Recognition of a Rho-binding antiterminator by an antibody Fv

The starting design was an antibody Fv set against a helix, a loop and adjoining strands of a Rho-binding antiterminator from an unclassified Glaciecola.

Target sequence: MITCKAHDYLEIACMYRLRVRLYMLNGDLIEGLALDTTRTVDNQEAILLERDHDPIKIALIGIESMESITHNSYFSKVDISRV

Starting design: VH: QVQLQQPGTDLVKPGASVKLSCKASGYTSTDPPVHWVKQRPGQGLEWIGNIISFIGLVNQNEKFKNKATLTVDKSSSTAYMHLSSLTSEDSAVYYCAIIDDDNSYWGQGTTLTVSS VL: DIVMTQSQKFMSTSVGDRVSVTCKASQNVDNYVAWYQQKPGQSPKALIYSASNRFSGVPDRFTGSGSGTDFTLTISDVQSEDLTEYFCEQHNVFPRTFGGGTKLEIK

Modelled complex:
Amino acid sequence: MITCKAHDYLEIACMYRLRVRLYMLNGDLIEGLALDTTRTVDNQEAILLERDHDPIKIALIGIESMESITHNSYFSKVDISRV
Amino acid sequence: QVQLQQPGTDLVKPGASVKLSCKASGYTSTDPPVHWVKQRPGQGLEWIGNIISFIGLVNQNEKFKNKATLTVDKSSSTAYMHLSSLTSEDSAVYYCAIIDDDNSYWGQGTTLTVSS
Amino acid sequence: DIVMTQSQKFMSTSVGDRVSVTCKASQNVDNYVAWYQQKPGQSPKALIYSASNRFSGVPDRFTGSGSGTDFTLTISDVQSEDLTEYFCEQHNVFPRTFGGGTKLEIK
């Protein structure tokens, strides 16, 4: 279940081009530059990350938490979805 | 840069409400978060919450969810904290602060006294 | 909520000494700890963010270190104006939480 504030923090990350680390529910870590909010081909809400000039869409429902590697005044680590 | 102005004191009766102000200069449409912090005499600092005005996002300490309400009037560049159902436990200095990448800006604090 | 513990409320030191103020988090906060200075009758002032990064204008005699749960603010060559109170704060997750404070006093 996507948290009520998740979209706001994803918007902040994309607006300021923050480099983020996504803690995935499956245990994986994904890092990249936050580019935009978008949707997957299966119409799930997603964030677009840039990884070595290779953008990737990550479905929000698969993200447990987002950490900003880029220092900023808004957040360090926030929940995106929970069981 | 940013400067924060708070009234120095406020005296209120138990059970009443109060609206504390924090006037910012240098504030823009992409303003950084405004934090609110409580400090009782001889005790530490307690984070109440913050507000990010450009998207209307409030992050609030659950301890204060029925006590404090954070708002911003963008036209006057003034942040507000409304405290309700005041008791002697609410007597404290209340600070507003903006902490950006390089600097922290703190108001001088409002000393709130709740007395019968 | 993450509890930040400063086990020493008071510490004695002398001008010119080196002193270390410690702070322990109740769970891992990575490096997301800040340090604040507060002089009597004044608002807090931020010194350090993310464990070791100084805010602009903070003298280099203030150094922060640590990660995980154990954090330290070290003051080298203590000056008389440094004899005041210091708070740690975690900014890893909401709510942000402060330590109880450590007051440095003249020995």

Residues are numbered sequentially along each chain, and those not marked heavy or light belong to the target. Heavy CDR-H2 lay along the helix, spanning K5, D8, Y9, I12 and M15, while heavy P33, I52 and F54 gathered around Y74 in the loop. The light chain met E67, H71, S76 and K77. All structures and effects described here are model predictions, untested by experiment.

Heavy N59Q, in CDR-H2, was predicted to be beneficial. Glutamine kept the hydrogen bond to Y9, and light F94 gained packing against F75 and V78. The longer side chain may have allowed the chains to settle more closely on the target. This variant became the parent sequence.

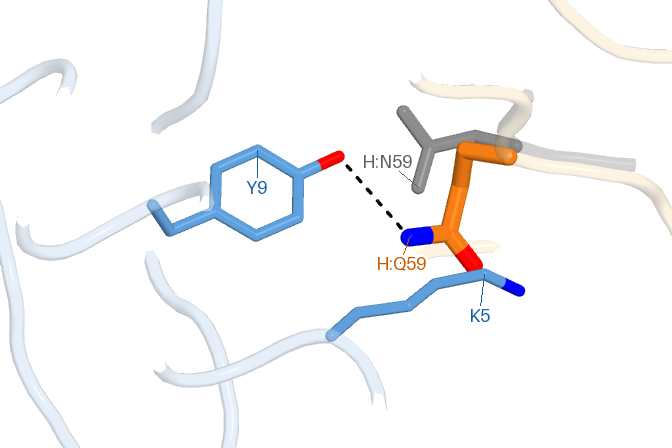
Heavy N59Q with target K5 and Y9, showing the old side chain in gray, the new one in orange and target residues in blue. Dashes in these pictures mark polar contacts in a single prediction; the text counts only contacts that most of the models share.

Heavy P33T/I52W was predicted to be strongly deleterious and yielded no reliable binding geometry. Both original residues had packed against Y74. Tryptophan may have crowded that site, or losing proline may have loosened CDR-H1.

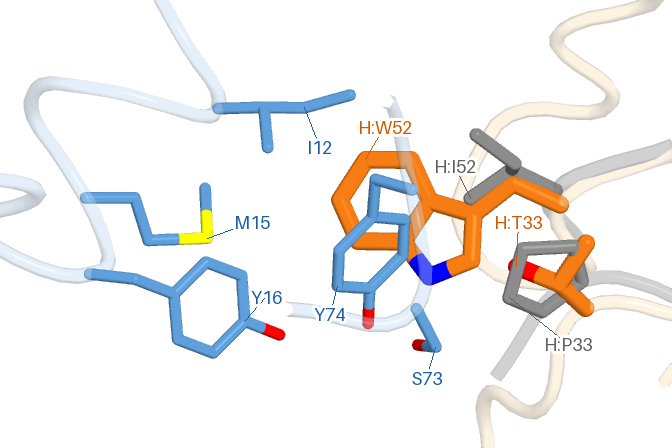
Heavy P33T/I52W, overlaid on the earlier pose, with target I12, M15, Y16, S73 and Y74.

Heavy P33I with light Y32Q/Y49S underperformed badly in silico, and its placement was uncertain. The edits removed the proline beside S73 and Y74, the tyrosine bonded to E67 and the framework tyrosine against H71. Smaller polar residues plausibly could not replace the aromatic packing.

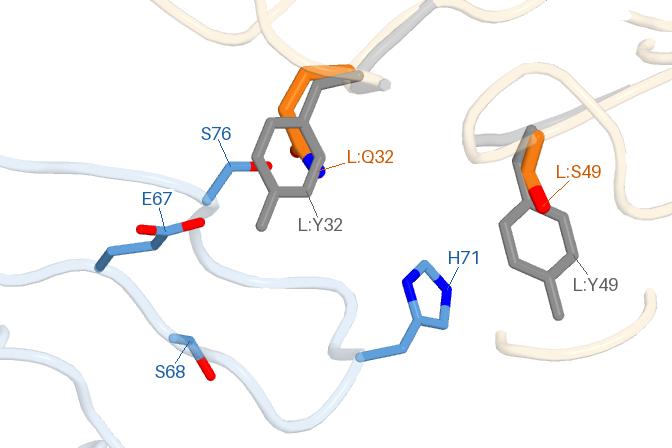
Light Y32Q/Y49S, overlaid on the earlier pose, with target E67, S68, H71 and S76.

With heavy I55K and light D30N/H91Y, predicted binding was reduced. Lysine turned packing against D8 and E11 into salt bridges with both. However, light N30 gave up the aspartate's salt bridge to K77, along with its likely repulsion from E67, and light Y91 kept only the backbone hydrogen bond to S76. Heavy F54 also shifted from Y74 toward I12, and light F94 left Y9. No single edit could be blamed.

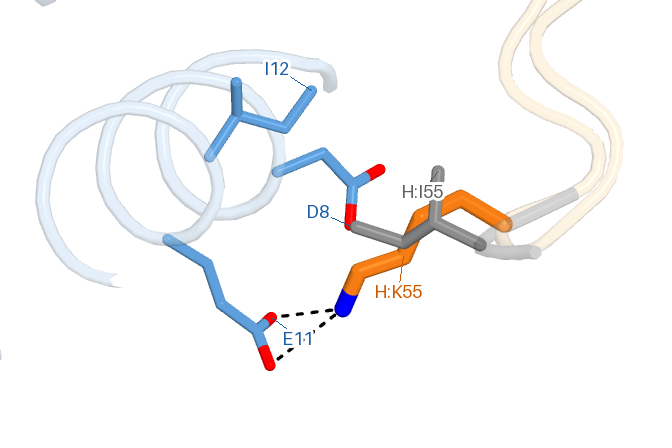
Heavy I55K with target D8, E11 and I12.

Heavy F54V/V58Q with light H91L was predicted to be severely damaging, leaving no credible complex. Heavy F54 had reached M15, Y16 and Y74, a span probably too wide for valine. Leucine could not reproduce the side-chain hydrogen bond from light H91 to S76, whereas heavy V58 had bonded to K5 only through its backbone.

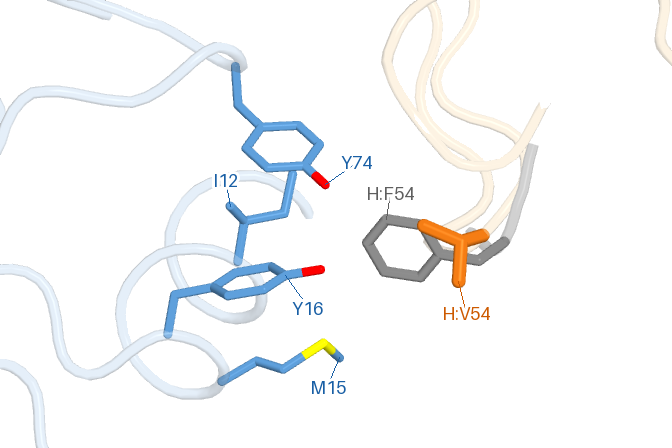
Heavy F54V, overlaid on the earlier pose, with target I12, M15, Y16 and Y74.

Heavy I55L/L57Y/V58I was predicted to impair binding greatly, and the Fv could not be positioned with confidence. These CDR-H2 residues had rested against K5, D8, Y9 and E11. Added bulk so near the helix was a possible cause.

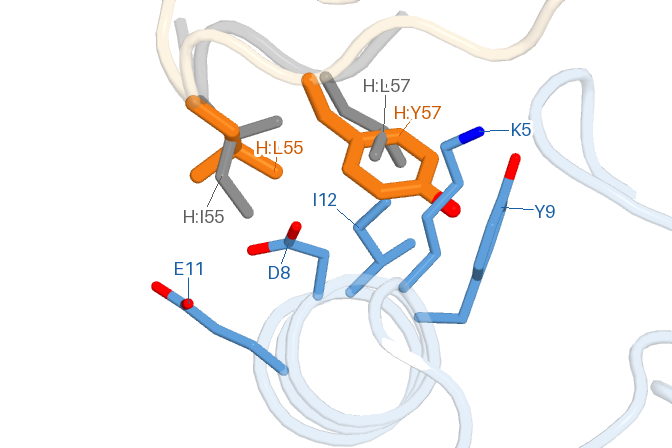
Heavy I55L/L57Y, overlaid on the earlier pose, with target K5, D8, Y9, E11 and I12.

Heavy D31N/I55K with light N92L outperformed the parent sequence in silico. Heavy K55 formed a salt bridge to E11, suiting the acidic helix face, and light L92 added packing on K77 while keeping the backbone hydrogen bond. Heavy residue 31 only grazed Y74, before and after. Heavy F54 moved from Y74 toward E11, and the light D30 bridge to K77 and light H91 side-chain bond to S76 disappeared, so neither seemed essential. All three edits were carried forward.

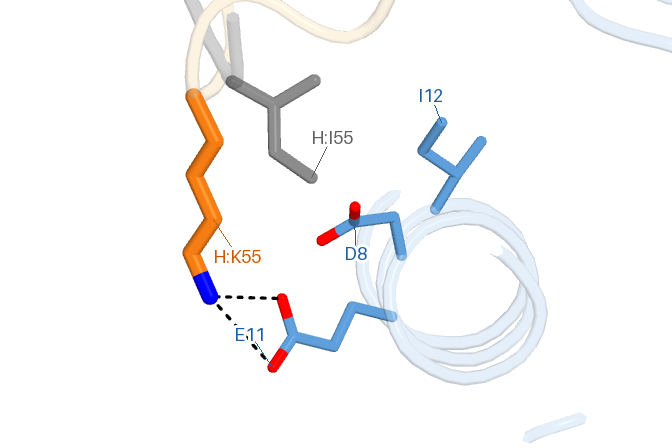
Heavy I55K with target D8, E11 and I12.

Light L92V, in CDR-L3, was predicted to be deleterious. Valine preserved both the backbone bond and the packing with K77, and heavy N31 gained a backbone hydrogen bond to Y74. The contacts did not explain the decline, although a shorter, beta-branched residue might fit the lysine less well.

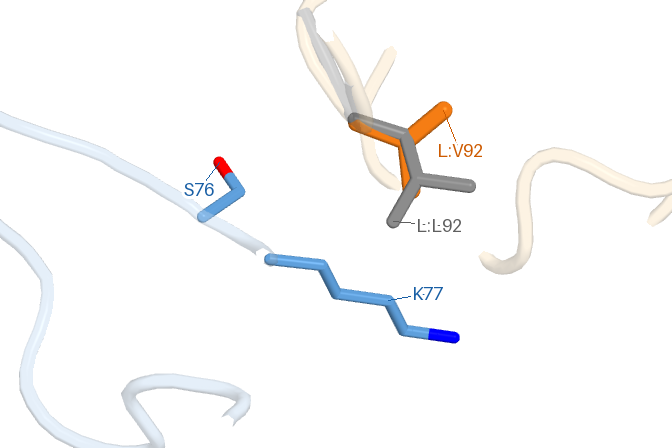
Light L92V with target S76 and K77.

For heavy L57F with light Y32W/F94D, predicted binding was sharply reduced and no dependable arrangement emerged. Phenylalanine added bulk beside the helix, tryptophan removed the hydroxyl available to E67, and aspartate put a charge against hydrophobic F75 and V78. Any of these could have been costly.

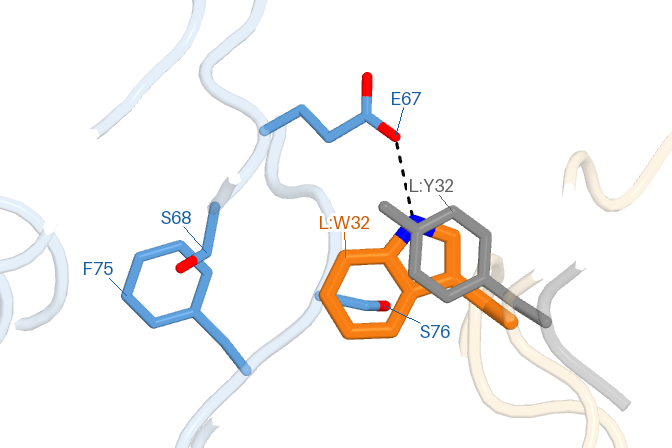
Light Y32W, overlaid on the earlier pose, with target E67, S68, F75 and S76.

Heavy L57Y with light L92V underperformed by a wide margin in silico. Tyrosine kept contact with D8 but abandoned K5 and Y9, instead packing on I12 and hydrogen-bonding to E11, which heavy F54 no longer touched. Light V92 retained its K77 contacts. Because the valine alone had cost less, the large ring probably added to the damage.

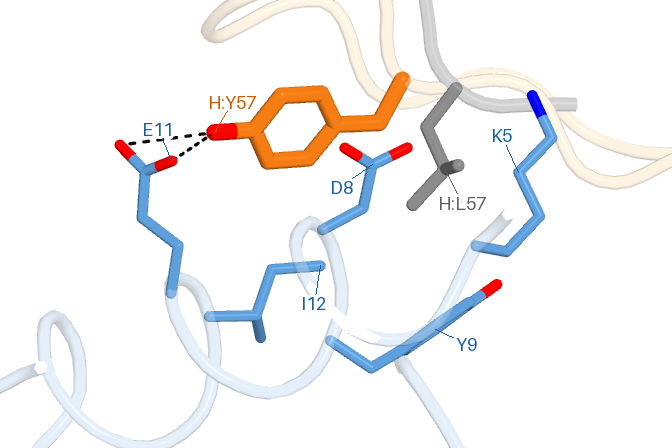
Heavy L57Y with target K5, D8, Y9, E11 and I12.

Light Y32H, in CDR-L1, was predicted to impair binding. Histidine hydrogen-bonded to both E67 and S76 but no longer packed on E67, and heavy F54 lost contact with E11. The broader tyrosine ring was apparently worth more than the added polar bond.

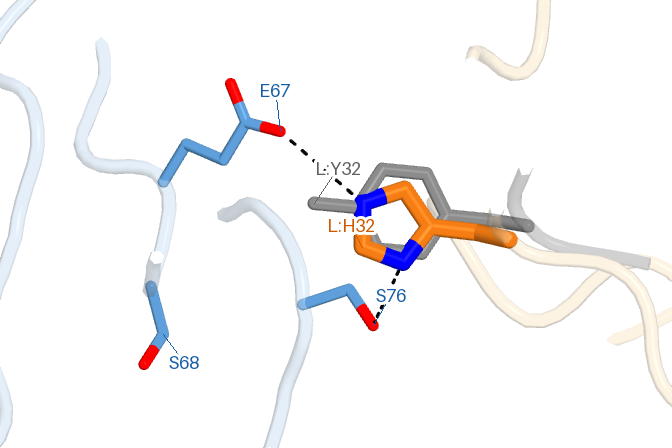
Light Y32H with target E67, S68 and S76.

Heavy F54G/L57V/I99L was predicted to be highly damaging. Glycine forfeited the packing on E11, I12 and M15, and valine reached D8 but not K5 or Y9. Heavy residue 99 remained marginal beside S73. Stripping nonpolar cover from the helix was the likely cause.

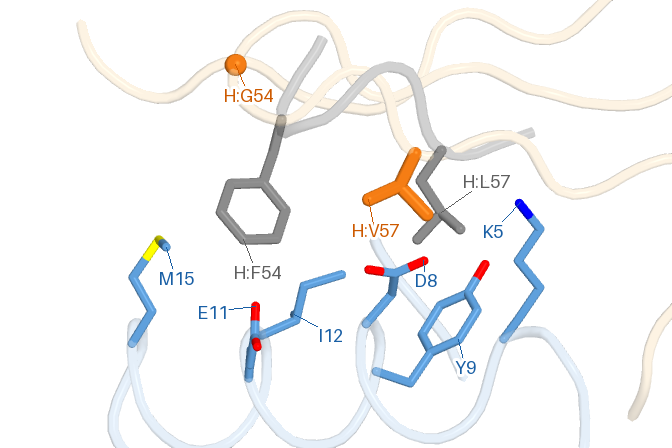
Heavy F54G/L57V with target K5, D8, Y9, E11, I12 and M15.

Heavy L57S/D101N was predicted to be advantageous. Serine traded leucine's packing on K5 and Y9 for a hydrogen bond to D8. Heavy I52 now reached Y9, heavy F54 returned from E11 to Y74, and heavy N31 bonded to Y74 through the backbone, suggesting a closer fit. In CDR-H3, heavy N101 kept the H71 contact while shedding a negative charge. The pair, whose contributions were not separated, entered the parent sequence.

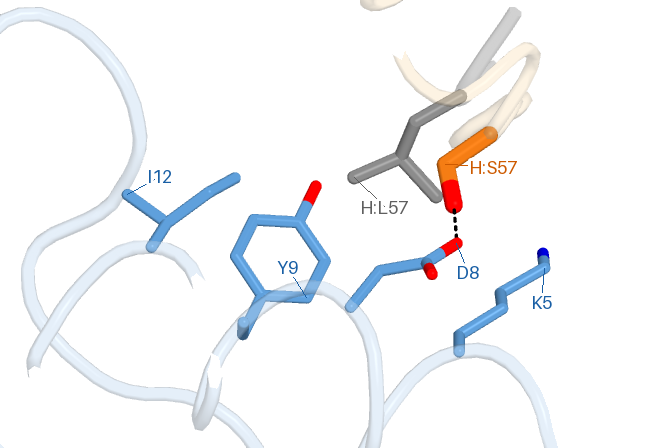
Heavy L57S with target K5, D8, Y9 and I12.

With heavy N31H/V58T and light R96Y, predicted binding was improved. Heavy H31 lost the backbone bond to Y74, and heavy T58 kept the one to K5. Light Y96 brushed Y74, F75 and S76, where arginine had made no lasting contact. Heavy P33 left S73 and heavy F54 left I12. These contacts offered no clear reason for the gain, and the three edits were retained together.

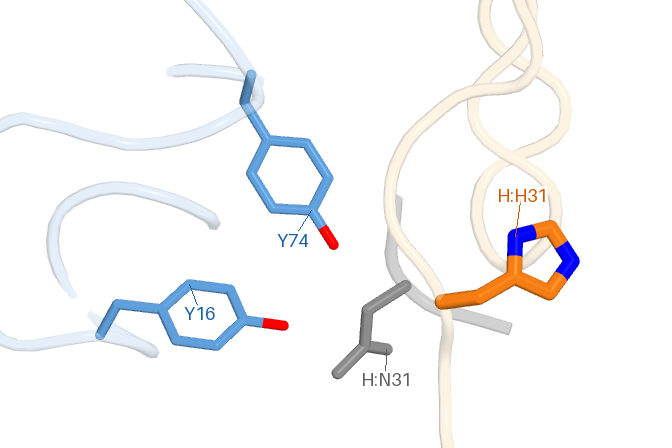
Heavy N31H with target Y16 and Y74.

Heavy S57H underperformed the parent sequence in silico. Histidine still packed on D8 and hydrogen-bonded to it, but heavy K55 lost its packing there. The larger side chain may have displaced its neighbour.

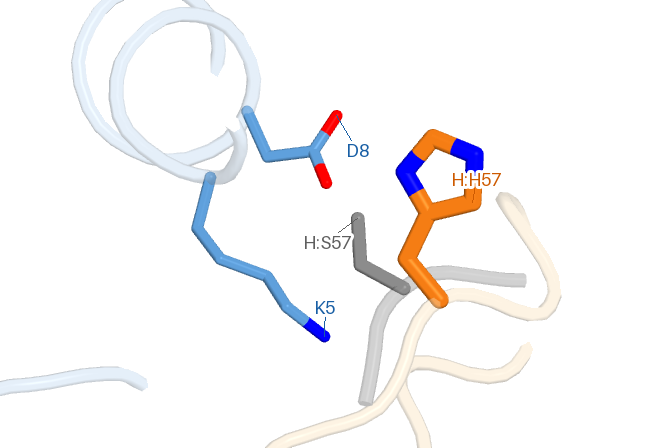
Heavy S57H with target K5 and D8.

The best design combined heavy D31H/I55K/L57S/V58T/N59Q/D101N with light N92L/R96Y. It far outperformed the starting design in silico, and its interface was predicted with confidence.

Final design: VH: QVQLQQPGTDLVKPGASVKLSCKASGYTSTHPPVHWVKQRPGQGLEWIGNIISFKGSTQQNEKFKNKATLTVDKSSSTAYMHLSSLTSEDSAVYYCAIIDNDNSYWGQGTTLTVSS VL: DIVMTQSQKFMSTSVGDRVSVTCKASQNVDNYVAWYQQKPGQSPKALIYSASNRFSGVPDRFTGSGSGTDFTLTISDVQSEDLTEYFCEQHLVFPYTFGGGTKLEIK

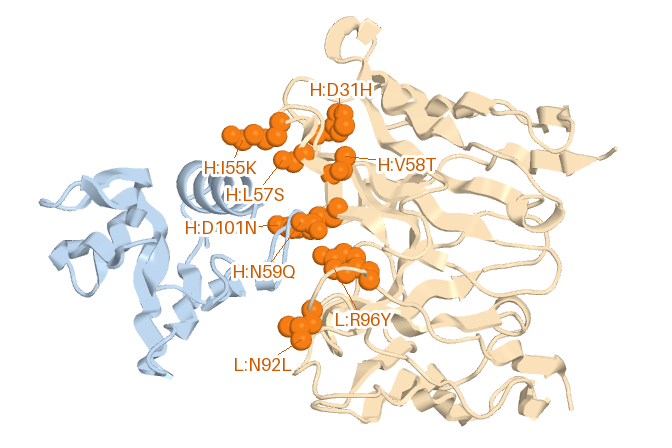
The whole final complex, with the target in pale blue, the binder in pale orange and side chains differing from the start as orange spheres.

Along the helix, the predictions favored an aromatic at heavy 54 spanning M15 and Y74, a small polar residue at heavy 57 for D8, glutamine at heavy 59 beside Y9, and a backbone bond from heavy 58 to K5. Lysine at heavy 55 complemented E11, though it was never tested alone. Around the loop and strands, the favored design kept heavy P33 and I52 against Y74, light Y49 and heavy N101 against H71, light H91 at S76 and hydrophobic light F94 at V78. Single edits supported tyrosine over histidine at light 32, facing E67, and leucine over valine at light 92, facing K77. The predictions argued against rings at heavy 57 and, on the evidence of combined edits only, against shrinking heavy 54, replacing heavy P33 or placing a charge at light 94. An added hydrogen bond did not reliably compensate for lost packing.